# Minibinder replacements against a DjlA N-terminal domain protein

The target is a co-chaperone DjlA N-terminal domain-containing protein from Verrucomicrobiaceae.

Target sequence: MTQESRQAIIELLLLSIYTDDHLSLAEDAVLNQAIETLNWESEEPREEFLSQTFALVRETHPDTAKTQEFFVSRAQAIKAEGCQGEALTWLTKVLGSDGFSATETYVLRKLENIWYPG

The starting minibinder has 63 residues: PSPEEMERLRRFLALIEEFERRMGVKLSPSDRFGAVLMMEEEGITTVEALEALAERVAAERRQ

A model of the two together, with the target as the first chain:
Amino acid sequence: MTQESRQAIIELLLLSIYTDDHLSLAEDAVLNQAIETLNWESEEPREEFLSQTFALVRETHPDTAKTQEFFVSRAQAIKAEGCQGEALTWLTKVLGSDGFSATETYVLRKLENIWYPG
Amino acid sequence: PSPEEMERLRRFLALIEEFERRMGVKLSPSDRFGAVLMMEEEGITTVEALEALAERVAAERRQ
């Protein structure tokens, strides 16, 4: 899995969590642990990446069209690098760790449709 | 996104706006994005179908 795909996967995760209108200290701990499992290859501290990504998601989230474009573009980047299998496995585990919300279920279904059309 | 995908999103947003008018509510940005995902997966094409979907989701949340 490439570093670009790792970053895209985390961006999709943060968008999904943010759209559920809650982020808890437990979710922060799960999120930090999940990032560690992706074999982070950047010298940038993950907390700085997370902070920058939350700011981006917060800016994007109020506009549904921008949110859709953000979501689809990251999913397509992962597919272009051939990482969709690893990405789906990882996102299913992380989003499902505390049980799926309705939104998280549809997020994963949308990704499946983008990555495995048919 | 393709022109076809953008047009489908516009149709979904128009259905959501009509739903909001009928129900006297305003969906948060988060609920709007979730609704678009659900509408796409369920094949929602009318406001009546969206109302039925919303009732199913509300019933599931009460469990």

The site is mostly helical, taking in the target's stretches from His61 to Phe71 and Ala102 to Asn113, along with Thr19 in a loop. Structures and effects on binding are all computed, not measured. Each variant makes replacements in the template, meaning the best binder design so far.

## Pro1Ser and Glu7Ala

Q: Is the Pro1Ser, Glu7Ala variant predicted to bind more strongly or more weakly than the template?

A: More strongly, and it becomes the template. Ser1 only grazes target Glu69, as proline does, and position 7 in helix 1 makes no lasting contact either way. Binder Glu42 gains packing against target Tyr106, but the replaced residues' own contacts offer no explanation.

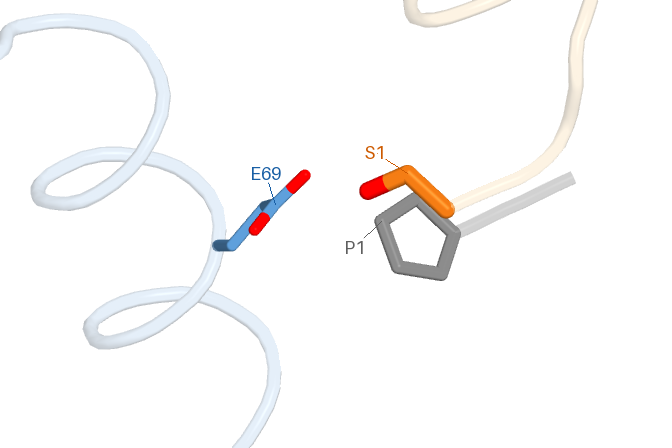
Pro1Ser beside target Glu69, with the old side chain gray, the new one orange and target residues blue. Throughout, dashed lines are the polar contacts of just the one model drawn; the description keeps to bonds found in a majority of the models.

## Arg32Asp, Phe33Ser and Met38Leu

Q: Are Arg32Asp, Phe33Ser and Met38Leu together positive, negative or null for predicted affinity?

A: Strongly negative, with no reliable docking. In the template's helix 2, Arg32 hydrogen-bonds to target Thr64 and the Pro62 backbone, Phe33 lies against Thr67 and Phe71, and Met38 meets Ala102, Thr103 and Tyr106. Shorter side chains may not reach these partners.

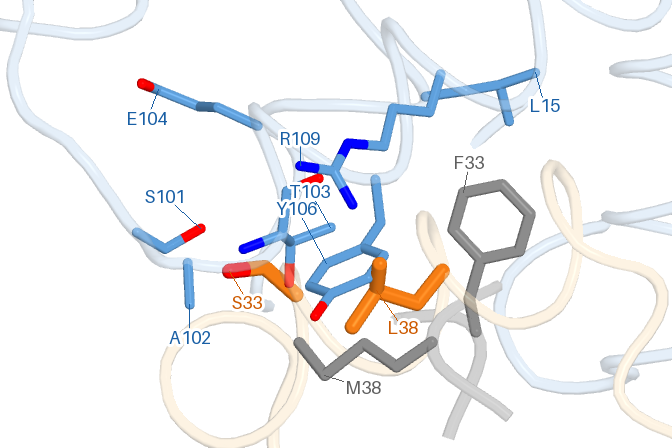
Phe33Ser and Met38Leu overlaid on the template's pose, near target Leu15, Ala102, Thr103 and Tyr106.

## Ser30His, Val36Leu and Glu42Arg

Q: How does the Ser30His, Val36Leu, Glu42Arg variant compare in predicted affinity?

A: It falls far short, and its placement is uncertain. Ser30 hydrogen-bonds to the target's Tyr18 backbone, Val36 skims Thr64 and Gln68, and Glu42 hydrogen-bonds to Tyr106. Histidine may crowd the target loop, or arginine may forfeit the tyrosine bond.

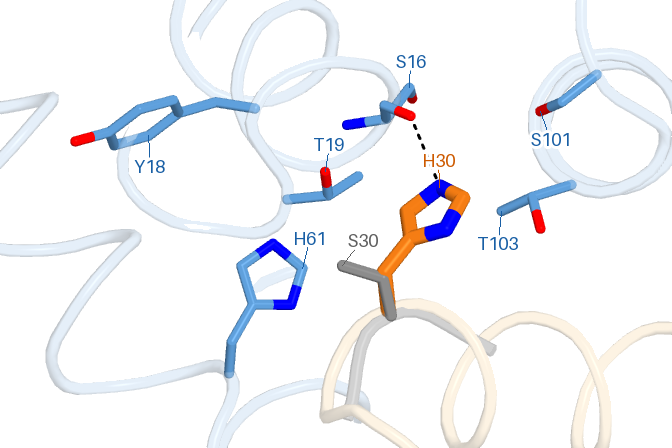
Ser30His near target Tyr18, Thr19 and His61.

## Phe33Leu and Met38Phe

Q: Which better describes the Phe33Leu, Met38Phe variant, a stronger predicted binder or a weaker one?

A: A much weaker one, lacking a dependable pose. Leucine removes the aromatic ring next to target Phe71, while phenylalanine puts a rigid ring where flexible methionine meets target Tyr106. Either could spoil the fit.

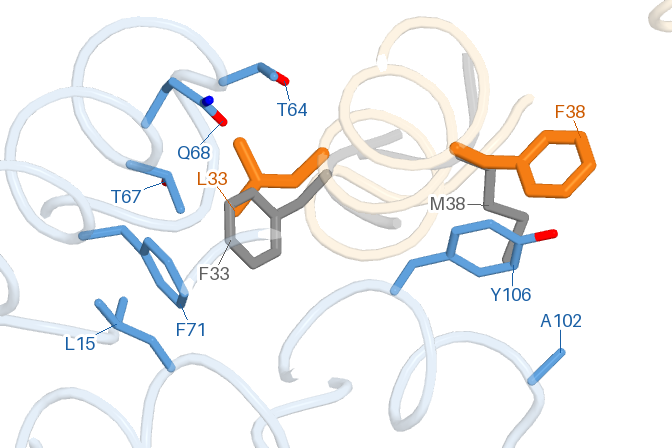
Phe33Leu and Met38Phe overlaid on the template's pose, near target Thr67, Phe71 and Tyr106.

## Leu9Ile and Pro29Leu

Q: How do Leu9Ile and Pro29Leu rate for predicted affinity?

A: Very negative, leaving the binding mode unresolved. Leu9 in helix 1 rests on target Ala65, and Pro29 on His61 and Pro62. Proline suits the start of helix 2, so leucine may cost both shape and fit, though isoleucine could share the blame.

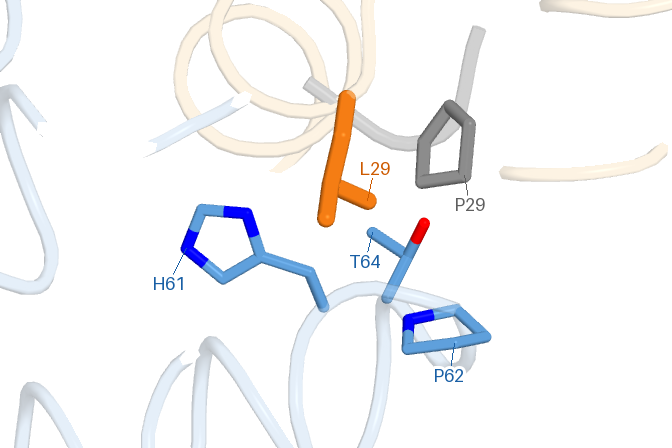
Pro29Leu near target His61, Pro62 and Thr64.

## Ser1Pro and Ser30Gly

Q: Where does the Ser1Pro, Ser30Gly variant stand in predicted affinity?

A: It matches the template closely and is not kept. Position 1 still grazes target Glu69. Gly30 trades serine's hydrogen bond to the target's Tyr18 backbone for a backbone-to-backbone bond with Thr19, which may compensate. Binder Phe33 also gains target His61, and binder Val57 gains Ala102.

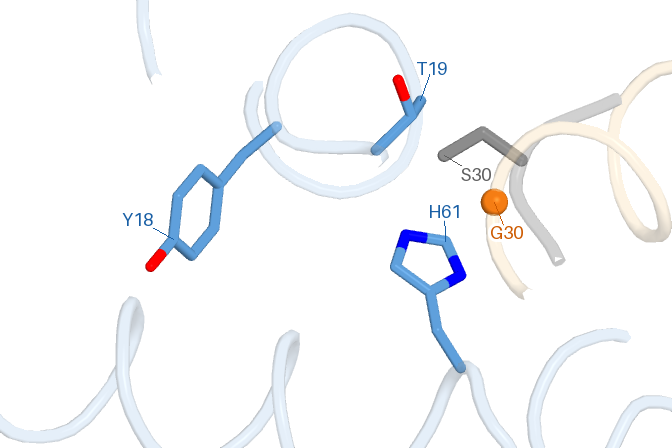
Ser30Gly near target Tyr18, Thr19 and His61.

## Met38His

Q: Is the Met38His variant expected to be a stronger binder or a weaker one?

A: Far weaker, with no settled position on the target. This replacement comes alone, so the loss belongs to position 38. Methionine's pliable, nonpolar chain lies against target Ala102, Thr103 and Tyr106, a surface that a stiff, polar ring probably fits poorly.

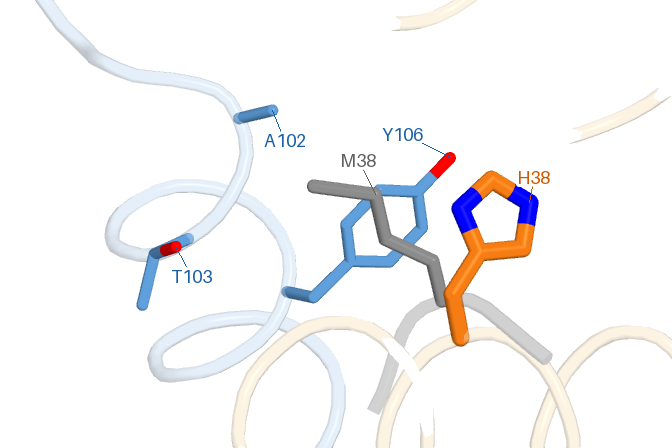
Met38His near target Ala102, Thr103 and Tyr106.

## Phe33Tyr, Met38Trp and Glu41Asp

Q: Are Phe33Tyr, Met38Trp and Glu41Asp positive, negative or null for computed affinity?

A: Heavily negative, and no credible complex emerges. Tyrosine adds a hydroxyl near target Phe71, and tryptophan adds bulk near Tyr106. Aspartate shortens Glu41, which lies along target Tyr106 and Arg109 and hydrogen-bonds to Asn113. Their effects cannot be separated.

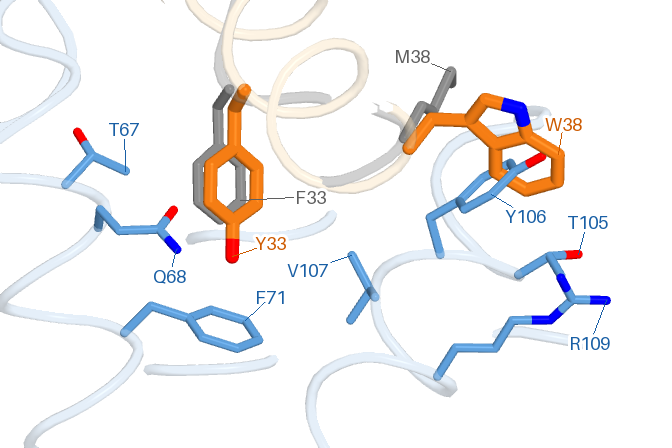
Phe33Tyr and Met38Trp overlaid on the template's pose, near target Phe71, Tyr106 and Arg109.

## Arg32Leu, Phe33Tyr and Glu40Arg

Q: How does the Arg32Leu, Phe33Tyr, Glu40Arg variant compare in modelled affinity?

A: It trails badly and cannot be placed with confidence. Leucine cannot make Arg32's side-chain hydrogen bonds, and tyrosine again alters the ring facing target Phe71. Glu40 forms a salt bridge with target Lys110, so arginine plausibly turns attraction into repulsion.

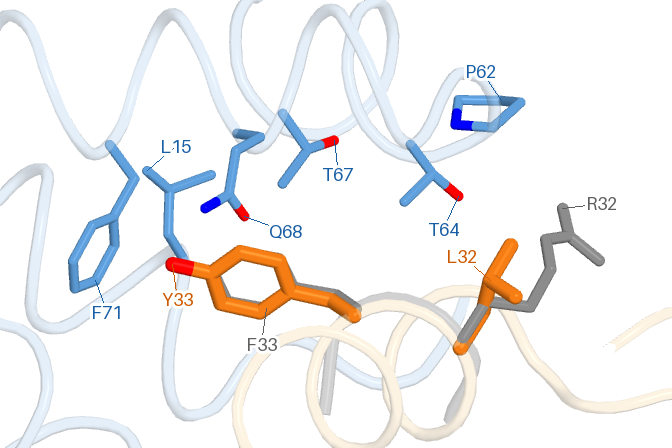
Phe33Tyr and Arg32Leu overlaid on the template's pose, near target Pro62, Thr64 and Phe71.

## Gly34Leu

Q: Does Gly34Leu make a stronger or a weaker predicted binder?

A: A stronger one, which becomes the template. Glycine just brushes target Thr103, while leucine lightly reaches Val107 too. Binder Arg32 loses its bond to the target's Pro62 backbone, and Met38 loses Ala102. With so little new contact, the gain may partly reflect leucine stabilizing helix 2 better than glycine.

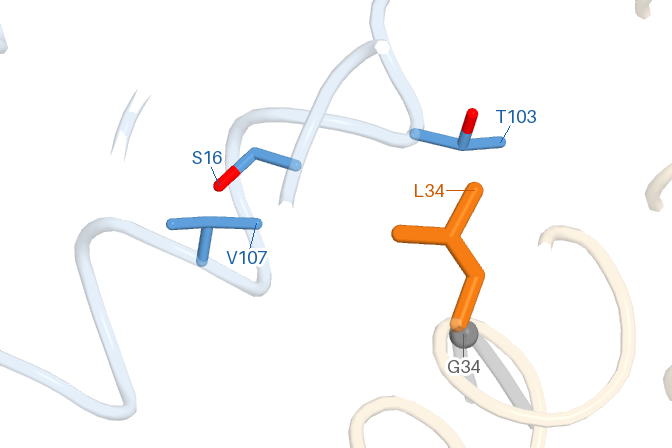
Gly34Leu near target Ser16, Thr103 and Val107.

## Glu17Asp, Leu27Val and Ile44Val

Q: How do Glu17Asp, Leu27Val and Ile44Val rate for predicted affinity?

A: Positive, and all three are carried forward. Position 17 in helix 1 and loop positions 27 and 44 each become slightly smaller. None holds a contact with the target before or after, so the interface does not explain the gain.

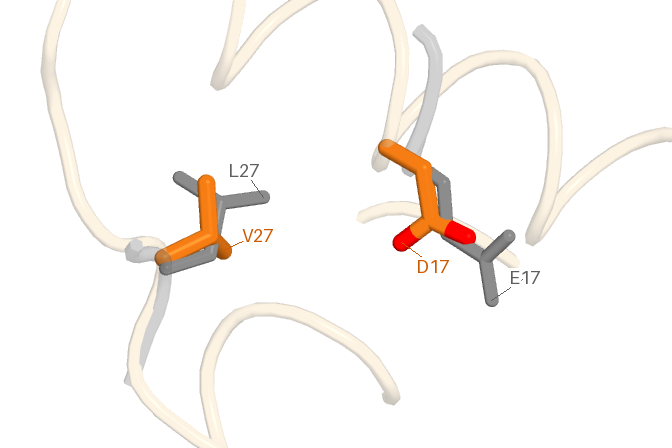
Glu17Asp and Leu27Val, with no target residue near enough to draw.

## Ser30Gly and Phe33Met

Q: Where does the Ser30Gly, Phe33Met variant stand in expected affinity?

A: Far below the template, without a trustworthy pose. Ser30 now sits against target Thr19 and His61, and Phe33 against Thr67, Gln68 and Phe71. Since Gly30 is tolerated in an earlier variant, losing the aromatic ring is the likelier cause.

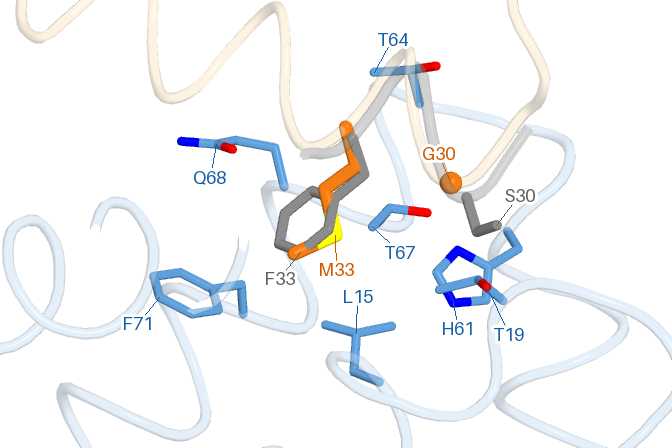
Phe33Met and Ser30Gly near target Thr19, His61, Thr67 and Phe71.

## Ser28Lys and Glu40Arg

Q: Is the Ser28Lys, Glu40Arg variant a stronger or a weaker predicted binder?

A: A much weaker one, whose docking is unclear. Loop residue Ser28 hydrogen-bonds to target Asp20, and lysine may be too long to keep that geometry despite its complementary charge. Arginine again removes the acidic partner of target Lys110.

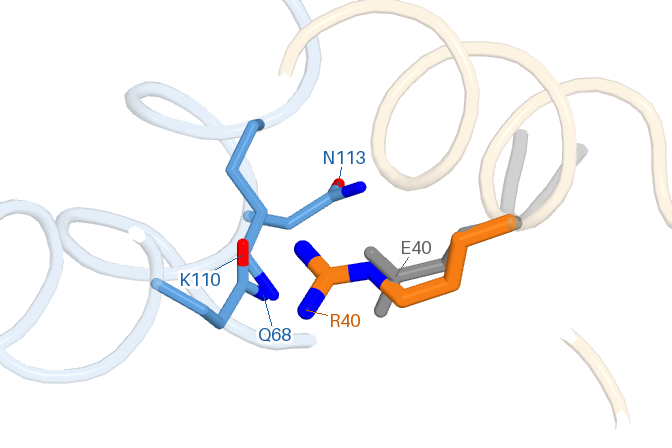
Glu40Arg overlaid on the template's pose, near target Gln68, Lys110 and Asn113.

## Val36Arg

Q: Is Val36Arg positive, negative or null for predicted affinity?

A: Sharply negative, with no convincing pose. Valine in helix 2 only skims target Thr64 and Gln68, yet this replacement alone does the damage. The space may be too tight for a long side chain, and nearby target Lys110 could repel the charge.

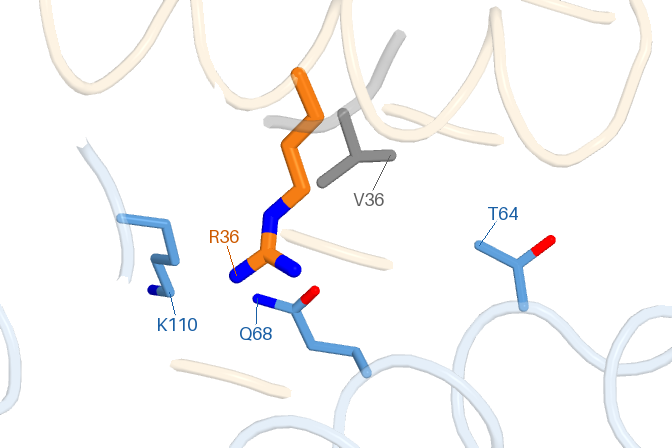
Val36Arg overlaid on the template's pose, near target Thr64, Gln68 and Lys110.

## Glu41Gln and Glu42Met

Q: How does the Glu41Gln, Glu42Met variant compare in computed affinity?

A: It falls far short and finds no firm placement. In the template, Glu41 forms a salt bridge with target Arg109 and Glu42 hydrogen-bonds to Tyr106. Neutral glutamine cannot form that bridge and methionine is a poor hydrogen-bond acceptor, which probably explains the drop.

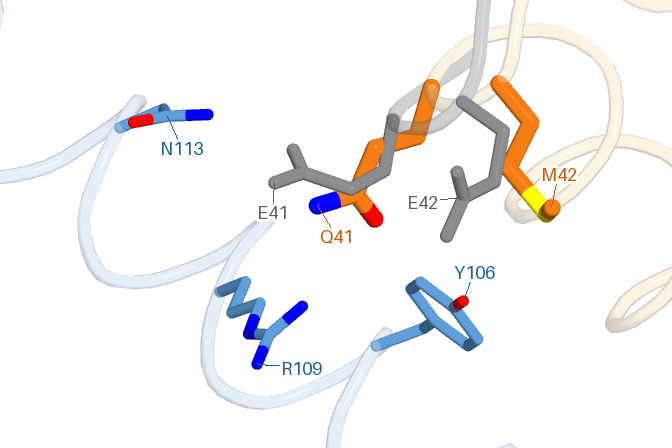
Glu41Gln and Glu42Met near target Tyr106, Arg109 and Asn113.

## Phe33Trp and Ala49Gly

Q: Which better describes the Phe33Trp, Ala49Gly variant, a stronger predicted binder or a weaker one?

A: A stronger one, and it becomes the template. Tryptophan keeps target Thr67 and Phe71, extends to Leu15, Thr64, Thr103 and Val107, and hydrogen-bonds to Gln68. Its neighbors adjust, with binder Leu34 gaining target Ala102 and Leu37 exchanging Val107 for Tyr106.

Position 49 in helix 3 stays out of contact. The larger ring filling the space between target helices is therefore the likely cause, although no variant isolates it.

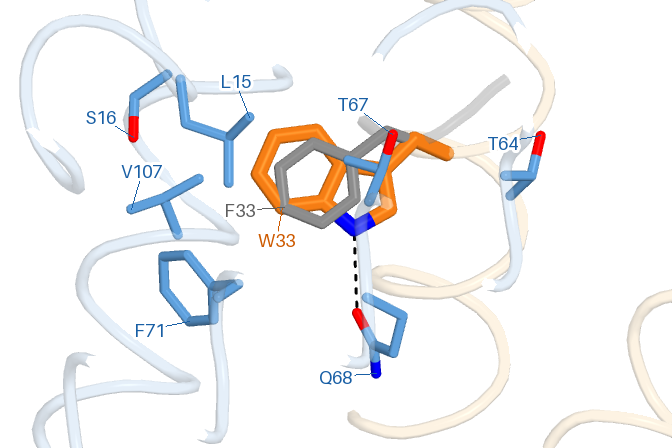
Phe33Trp among target Leu15, Thr64, Thr67, Gln68, Phe71 and Val107.

## Leu9Tyr and Leu34Ala

Q: How do Leu9Tyr and Leu34Ala rate for predicted affinity?

A: Strongly negative. Tyr9 keeps leucine's contacts with target Ala65 and Gln68 and adds hydrogen bonds to the Thr64 and Ala65 backbone. Ala34 gives up leucine's packing on target Ala102 and Thr103, merely brushing Thr19 and Thr103. That loss may outweigh the new bonds, consistent with leucine's advantage over glycine here.

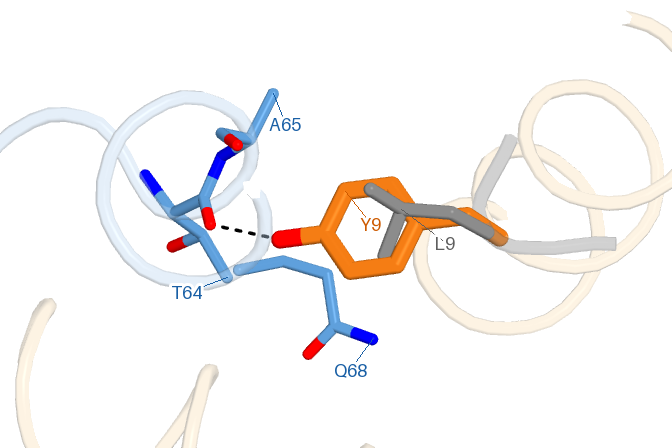
Leu9Tyr near target Thr64, Ala65 and Gln68.

## Arg32Leu and Leu37Glu

Q: Where does the Arg32Leu, Leu37Glu variant stand in modelled affinity?

A: Far behind the template, with its pose in doubt. Arg32 rests on target Thr64, and Leu37 lies against Tyr106 and Lys110. Glutamate might pair with the lysine, but burying charge in place of leucine is probably costly. Arg32Leu may contribute too.

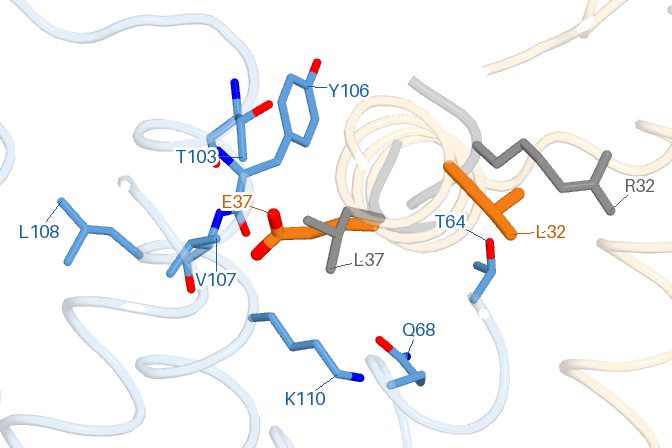
Leu37Glu and Arg32Leu overlaid on the template's pose, near target Thr64, Tyr106 and Lys110.

## Glu5Met, Leu37Ile and Met38Val

Q: Is the Glu5Met, Leu37Ile, Met38Val variant expected to bind more strongly or more weakly?

A: Much more weakly, with no dependable arrangement on the target. Glu5 has no lasting contact, whereas Leu37 and Met38 both press on target Tyr106. Isoleucine and valine branch near the backbone, which may alter that fit and weaken helix 2.

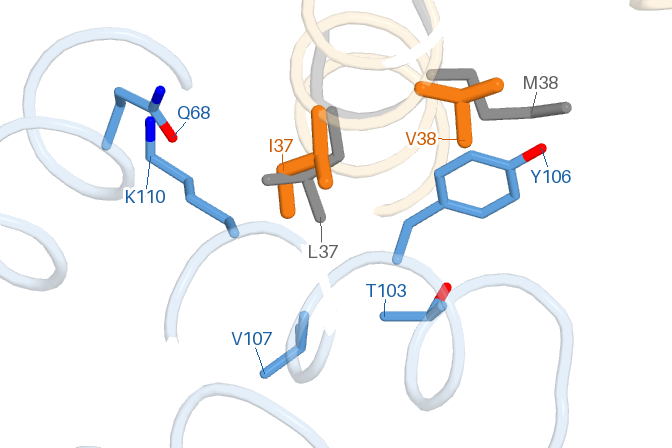
Leu37Ile and Met38Val overlaid on the template's pose, near target Tyr106, Val107 and Lys110.

## What the target wants

The best design carries Pro1Ser, Glu7Ala, Glu17Asp, Leu27Val, Phe33Trp, Gly34Leu, Ile44Val and Ala49Gly. It is predicted to bind far better than the start, through a confidently modelled interface.

Final sequence: SSPEEMARLRRFLALIDEFERRMGVKVSPSDRWLAVLMMEEEGVTTVEGLEALAERVAAERRQ

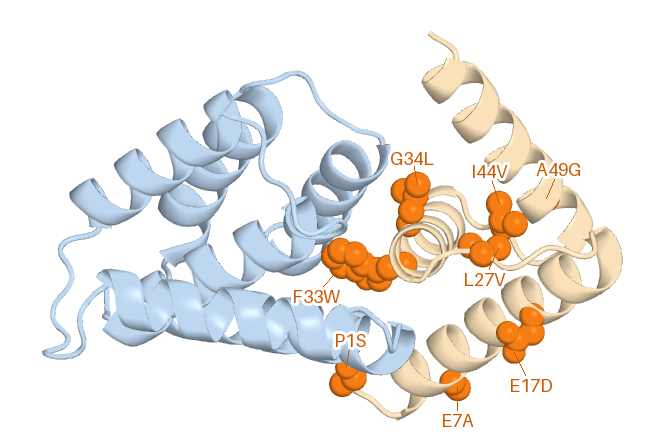
The final complex, with the target pale blue, the binder pale orange and side chains that differ from the start as orange spheres.

The predictions favor an interface carried by binder helix 2. Its center takes tryptophan at 33, reaching target Leu15, Phe71 and Val107, and leucine at 34 against Ala102 and Thr103. Leu37 and flexible Met38 cover target Tyr106.

Acidic side chains are favored farther along, with Glu40 facing target Lys110, Glu41 beside Arg109 and Asn113, and Glu42 bonding to Tyr106, as Arg56 from helix 3 also does. Binder Leu9, Leu13, Pro29 and Arg32 line the target's His61 to Gln68 stretch, while a small residue at 30 suits target Thr19.

The clearest things to avoid are histidine at 38 and arginine at 36, each predicted to be very harmful alone. Variants with several replacements also argue, less directly, against shrinking 33 or 34, putting charge at 37, and removing the acids at 40 to 42.